Researcher: The target is 2-C-methyl-D-erythritol 2,4-cyclodiphosphate synthase from Clostridium botulinum, and the site is a patch of its loops. The binder is a nanobody, with residues numbered sequentially along each chain.

Target sequence: MRIGLGYDVHKLVENRPLIIGGVTIPHDKGLLGHSDADVLVHAIMDALLGAAALGDIGKHFPDSDKNFKNISSLLLLSKVKDLINKEGYKIVNIDCTIIAQKPKMLYHIDAMKKNICKCLKLDNNMLNIKATTEEGLGFTGKEEGISANAICLLD

Starting binder: QLQLVESGGGLVQAGGSMRLSCAASGSIADSYNGWHRQAPGKQRELVAAIKDDSTLYDDSVKGRFTISRDNTKNTVYLQMNSLKVEDTAVYYCARYVVEDTYRLYWGQGTQVTVSS

Computed backbone of the complex, before any changes:
Amino acid sequence: MRIGLGYDVHKLVENRPLIIGGVTIPHDKGLLGHSDADVLVHAIMDALLGAAALGDIGKHFPDSDKNFKNISSLLLLSKVKDLINKEGYKIVNIDCTIIAQKPKMLYHIDAMKKNICKCLKLDNNMLNIKATTEEGLGFTGKEEGISANAICLLD
Amino acid sequence: QLQLVESGGGLVQAGGSMRLSCAASGSIADSYNGWHRQAPGKQRELVAAIKDDSTLYDDSVKGRFTISRDNTKNTVYLQMNSLKVEDTAVYYCARYVVEDTYRLYWGQGTQVTVSS
Repeated sequence: MRIGLGYDVHKLVENRPLIIGGVTIPHDKGLLGHSDADVLVHAIMDALLGAAALGDIGKHFPDSDKNFKNISSLLLLSKVKDLINKEGYKIVNIDCTIIAQKPKMLYHIDAMKKNICKCLKLDNNMLNIKATTEEGLGFTGKEEGISANAICLLD
Repeated sequence: QLQLVESGGGLVQAGGSMRLSCAASGSIADSYNGWHRQAPGKQRELVAAIKDDSTLYDDSVKGRFTISRDNTKNTVYLQMNSLKVEDTAVYYCARYVVEDTYRLYWGQGTQVTVSS
């Protein structure tokens, strides 16, 4: 069995929609990135790649490649699933934390779980998503960015 | 170019009602459309959003405001009831584009003033 850890952060900017876990979340700001900047999906991808010892997102989907501009992160997640399966691994479970002062994530978590479990072909009980604020502290608490942690177990 | 034009704002007494409209220059189907507001000295904040039959409301307006839409008129509405002085703000219509560009589009805003 193998464990993997993923962490990602994106800056909150005006005039972009906020997309987390493949869910469009109405908010006055969104996350900046080359793709849809889905910080949760990116953290999960890095956890899976890490557990398989396949590097990170940047190795497989570099920002310099125009084929990945404005691409859905769920599509990239599906490609990561294929990579770890090709190496002979199976996902046992995934646990995640979204760190955001605003907006509230609670209303969107079930939809995020559905999107990610569909993409990874997981039962709902194999993925857990939690959210927390940063108590107004630091860049997440000051609403400058949103971050996510993910941990996975591969067999 | 996508354009969003708000109307229906103005002066209203506390406890009163008002309906805002947001006319879009193109189809509003298949996207979130919403209302945000900015009170003096505060950051712009979400009020309500709608996509298909799904609605979302800020806790401060839940039970008092209703978002709706008419896809044949490409128009989004905000019905505001039981208005409070705290609801005084510039109200902005927004559309959340998640295809090609990942862009949030804004109207120019309409003032709502709630007097005590």

How do they meet?

Modeller: The structures are computed rather than measured, as is every verdict on binding. Binder Tyr32, Leu46, Ala49, Leu56 and Tyr96 gather around target Pro26. The binder's CDR3 loop covers target Pro17 and Ile19 and hydrogen-bonds to Asn15 and Asn70, while binder Asp59 forms a salt bridge with target Lys104.

Researcher: Taking that as the baseline, should the variant with glutamate in place of binder Leu104 bind worse?

Modeller: Yes, it is predicted to bind worse. Leucine lies against target Asn15, Arg16 and Asp28, with a backbone hydrogen bond to Asn15. Glutamate instead pairs with target Lys121 in a different pose, suggesting that its charge suits the original spot poorly.

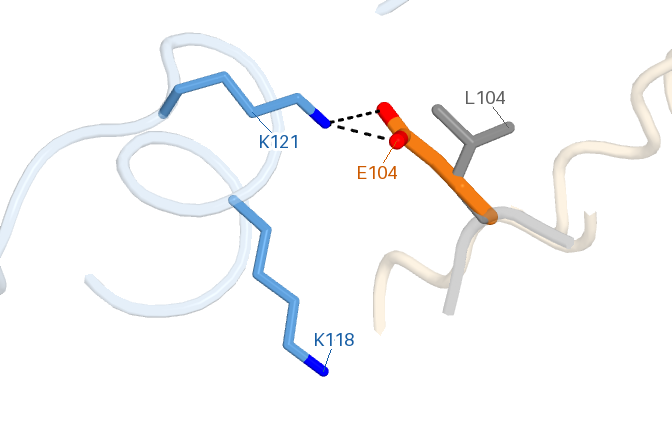
Glutamate (orange, new) in place of binder Leu104 (gray, old), with target Lys118 and Lys121 (blue). Each close-up shows one of several predicted models, with close polar atoms joined by dashes; only those that persist from model to model count as bonds in the text.

Researcher: Is asparagine in place of binder Tyr96 an upgrade or a downgrade?

Modeller: A large predicted downgrade. Tyrosine rests against target Pro17 and Pro26, whereas the variant has no reliable pose. Aromatic rings stack well on prolines, and a small polar amide probably cannot supply that surface.

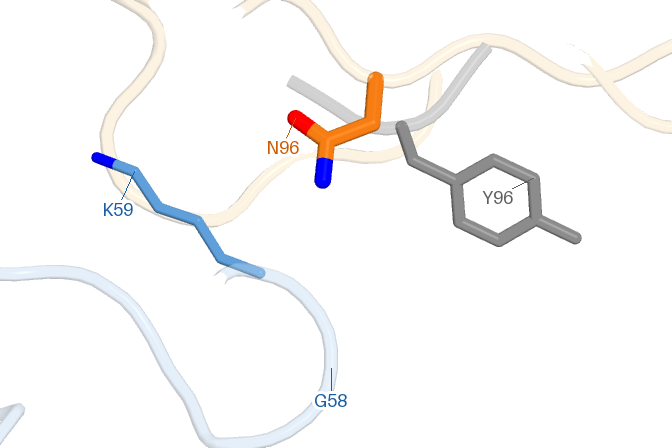
Asparagine in place of binder Tyr96, with target Gly58 and Lys59.

Researcher: Is the binder likely to gain or lose affinity with valine in place of Ala49, asparagine in place of Tyr96 and leucine in place of Val97?

Modeller: It is expected to lose a great deal. Ala49 and Tyr96 touch target Pro26 in the baseline, and Val97 grazes Pro17; the variant docks nowhere convincingly. Asn96 is damaging alone, so the other replacements cannot be judged.

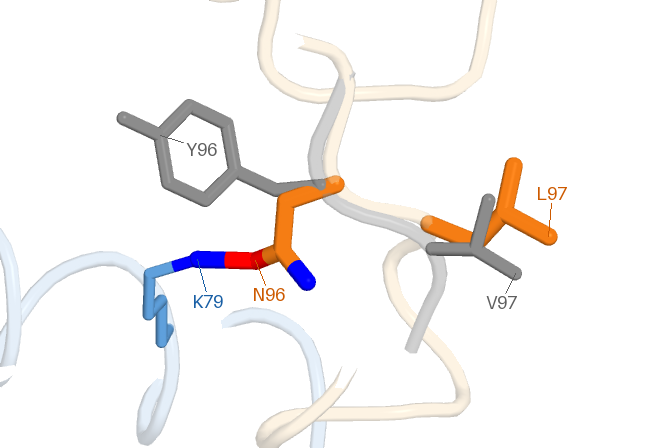
Asparagine and leucine in place of binder Tyr96 and Val97, with target Lys79.

Researcher: Should binding worsen with histidine in place of binder Leu56, tryptophan in place of Val98 and asparagine in place of Leu104?

Modeller: No, predicted binding improves slightly, making this the baseline. His56 keeps target Tyr107 but leaves Pro26. Trp98 retains target Pro17 and Ile19, trades Thr24 for Arg16, Asp36 and Asn70, and hydrogen-bonds to Asn70's backbone. Asn104 exchanges leucine's contacts for target Pro17.

Elsewhere, binder Arg44 gains a salt bridge to target Asp28, while binder Asp100 loses its hydrogen bond to Asn70. Tryptophan's broad ring may offset the losses, but its contribution is not isolated.

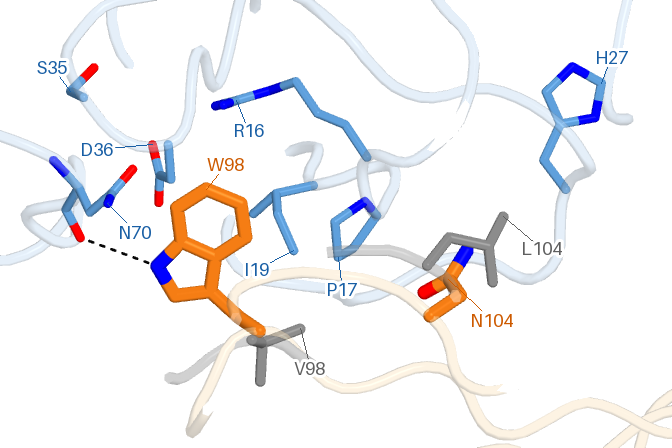
Tryptophan and asparagine in place of binder Val98 and Leu104, with target Arg16, Pro17, Ile19, Asp36 and Asn70.

Researcher: Are tryptophan in place of binder His56, isoleucine in place of Tyr96 and valine in place of Asn104 together an upgrade or a downgrade?

Modeller: A steep downgrade, as modelled. The original residues touch target Tyr107, Pro26 and Pro17 respectively, and no dependable pose remains. Losing the ring at 96 is one plausible cause.

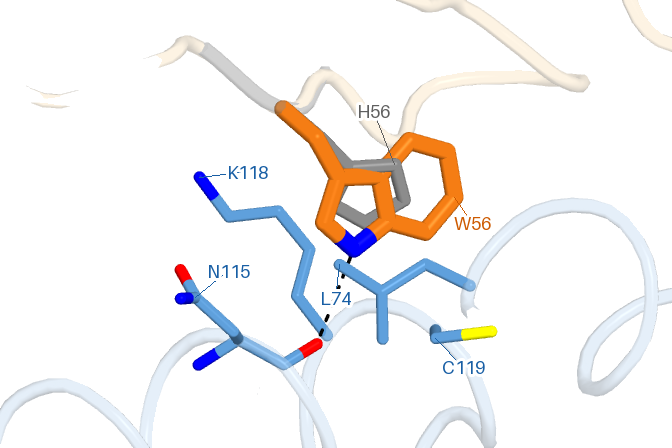
Tryptophan in place of binder His56, with target Leu74, Asn115, Lys118 and Cys119.

Researcher: Assess the likely affinity with isoleucine in place of binder His56, phenylalanine in place of Tyr96 and asparagine in place of Tyr102.

Modeller: It is predicted to fall sharply. The baseline residues meet target Tyr107, Pro26 and Asn70, while the variant's placement is uncertain. Phenylalanine preserves a ring at 96, but with two other replacements, its missing hydroxyl cannot be singled out.

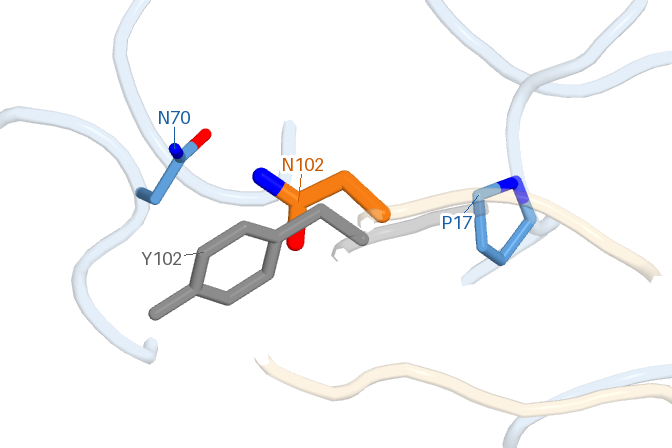
Asparagine in place of binder Tyr102, with target Pro17 and Asn70.

Researcher: Should the variant with glutamate in place of binder Val97, phenylalanine in place of Trp98 and phenylalanine in place of Arg103 bind worse?

Modeller: Yes, far worse by prediction. Val97 and Arg103 only brush the target, whereas Trp98 fits against it extensively. Phenylalanine lacks tryptophan's hydrogen-bond donor, and the loop becomes more negative, but without a trustworthy pose the cause stays open.

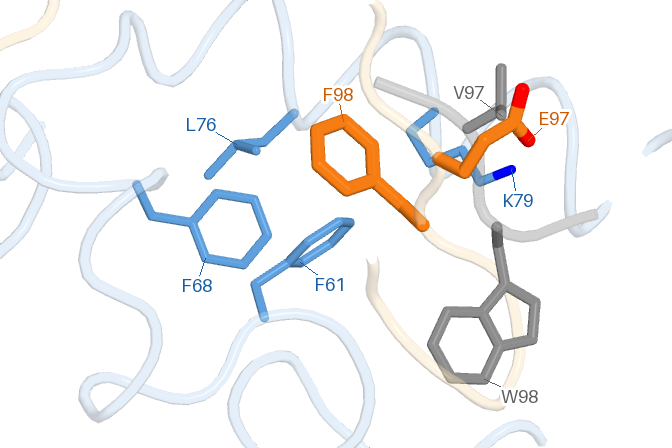
Glutamate and phenylalanine in place of binder Val97 and Trp98, with target Phe61, Phe68, Leu76 and Lys79.

Researcher: Upgrade or downgrade: tyrosine in place of both binder His56 and Trp98, with glutamate in place of Asn104?

Modeller: A large computed downgrade. The baseline's contacts with target Tyr107 and the Pro17 patch give way to no clear arrangement. Glutamate at 104 also fares badly alone in the starting binder, so it may contribute.

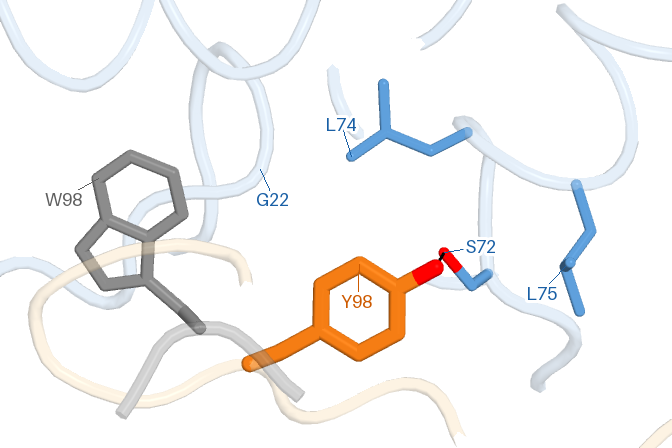
Tyrosine in place of binder Trp98, with target Gly22, Ser72, Leu74 and Leu75.

Researcher: Would affinity rise or fall with aspartate in place of binder Trp98, histidine in place of Tyr102 and leucine in place of Arg103?

Modeller: A heavy fall is expected. Trp98 and Tyr102 both meet target Asn70 in the baseline, and the variant cannot be placed reliably. Aspartate is probably a poor cover for the target's nonpolar Pro17 and Ile19, though it is not tested alone.

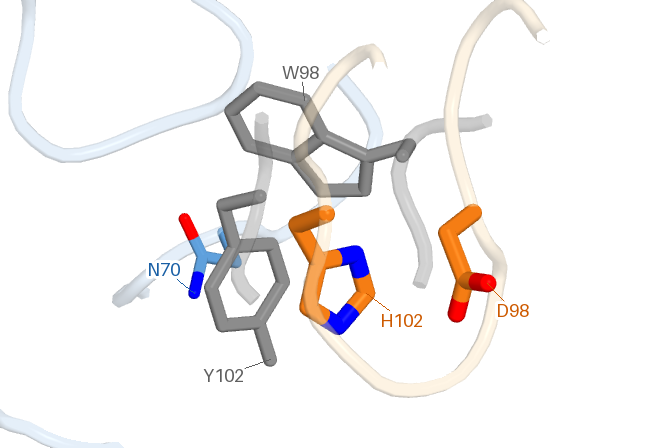
Aspartate and histidine in place of binder Trp98 and Tyr102, with target Asn70.

Researcher: Should valine in place of binder Ala49, leucine in place of Tyr96 and tryptophan in place of Arg103 weaken binding?

Modeller: Yes, predicted binding is far weaker. Ala49 and Tyr96 share target Pro26, Arg103 is peripheral, and no credible pose follows their replacement. Leucine is hydrophobic but lacks a flat face, which may matter against proline.

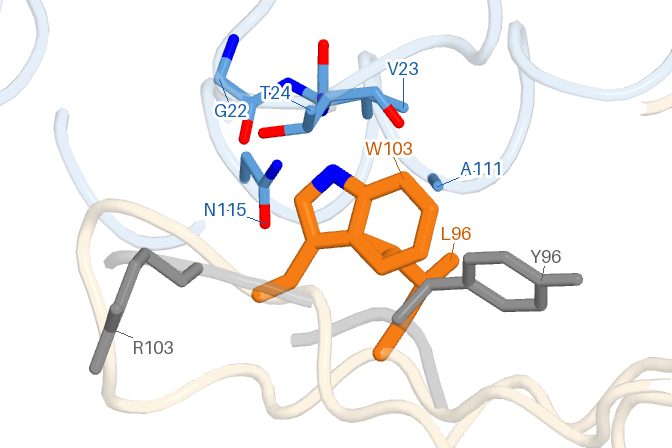
Leucine and tryptophan in place of binder Tyr96 and Arg103, with target Gly22, Val23, Thr24, Ala111 and Asn115.

Researcher: Is isoleucine in place of binder Asn104, alone, an upgrade or a downgrade?

Modeller: A severe predicted downgrade. Asparagine rests on target Pro17, and with isoleucine the binder finds no definite position. The contacts do not explain why.

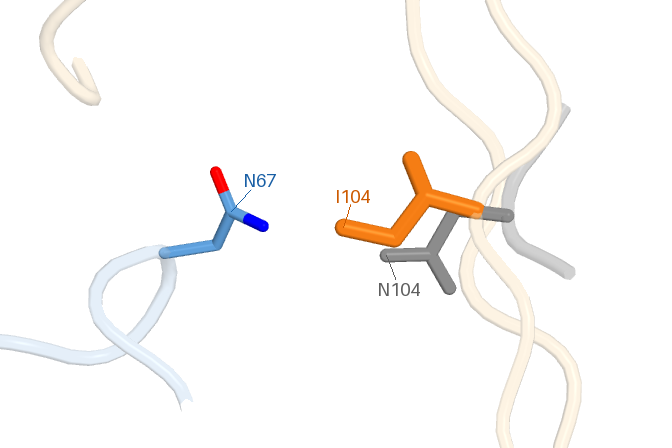
Isoleucine in place of binder Asn104, with target Asn67.

Researcher: Is glutamine in place of binder Tyr32 likely to gain or lose affinity?

Modeller: A gain is predicted, and this variant becomes the baseline. Tyrosine touches target Pro26 and hydrogen-bonds to His108. Glutamine keeps Pro26 but turns to Thr24, hydrogen-bonding to its backbone. Binder Asn104 also gains a backbone hydrogen bond with target Asn15, and binder Lys62 no longer sits near the like-charged target Lys104. The slimmer side chain may let the whole interface settle better.

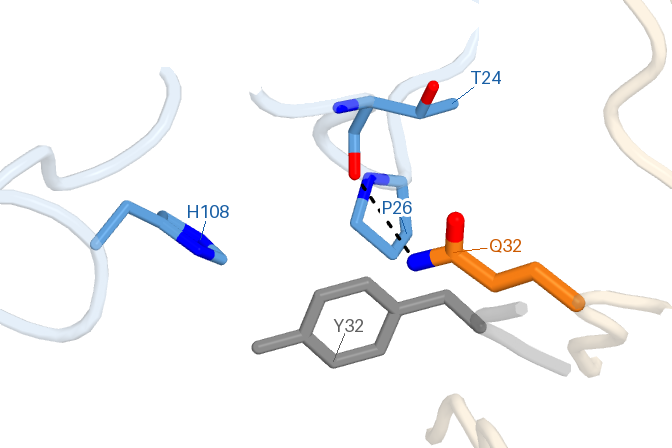
Glutamine in place of binder Tyr32, with target Thr24, Pro26 and His108.

Researcher: Should binding suffer with methionine in place of binder Asn33, leucine in place of His56 and serine in place of Glu99?

Modeller: Yes, slightly, in the prediction, so the baseline stands. Positions 33 and 99 make no consistent contact before or after, and either residue at 56 leans on target Tyr107. These contacts leave the difference unexplained.

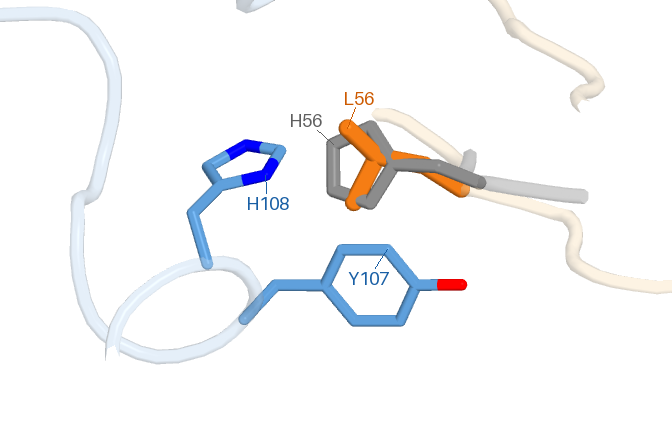
Leucine in place of binder His56, with target Tyr107 and His108.

Researcher: Are isoleucine in place of binder Gln32, valine in place of Trp98 and isoleucine in place of Asn104 an upgrade or a downgrade?

Modeller: A predicted upgrade, and all three are kept. Ile32 touches target Thr24 without glutamine's hydrogen bond. Val98 covers a smaller patch than tryptophan: target Pro17, Ile19 and Thr24. Ile104 keeps asparagine's contacts and adds packing against target Asn15 and Arg16.

Binder Tyr102 returns to target Pro17 and Ile19, and binder Asp100 regains Asn70, although binder Arg44 loses its salt bridge. Valine may leave its neighbours more room, which could explain why Ile104 is accepted here but not alongside Tyr32 and Trp98.

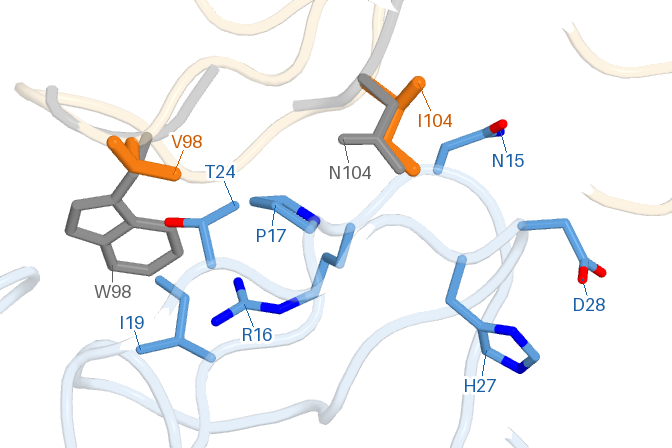
Valine and isoleucine in place of binder Trp98 and Asn104, with target Asn15, Arg16, Pro17, Ile19 and Thr24.

Researcher: Which design is best overall?

Modeller: That last variant: QLQLVESGGGLVQAGGSMRLSCAASGSIADSINGWHRQAPGKQRELVAAIKDDSTHYDDSVKGRFTISRDNTKNTVYLQMNSLKVEDTAVYYCARYVVEDTYRIYWGQGTQVTVSS

It differs from the start at Ile32, His56 and Ile104 and is predicted to bind far better, with moderate confidence in the interface.

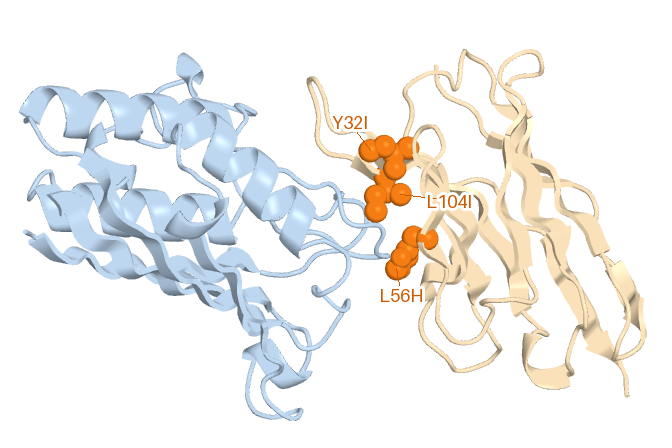
The final complex, with the target pale blue, the binder pale orange and side chains differing from the start as orange spheres.

Researcher: What does this target want from a binder?

Modeller: The predictions favor nonpolar cover for its prolines: binder Tyr96, Leu46 and Ala49 around target Pro26, and compact Val98 with aromatic Tyr102 over target Pro17 and Ile19. Alongside Val98, they favor isoleucine at binder positions 32 and 104, with histidine at 56 against target Tyr107. Backbone hydrogen bonds to target Asn15 and Asn70, and binder Asp59's salt bridge, complete the interface.

They argue against glutamate at binder 104 and against replacing Tyr96, since every variant lacking it fares far worse. Positions 32, 98 and 104 are best chosen together, because a side chain's predicted value can depend on its neighbours.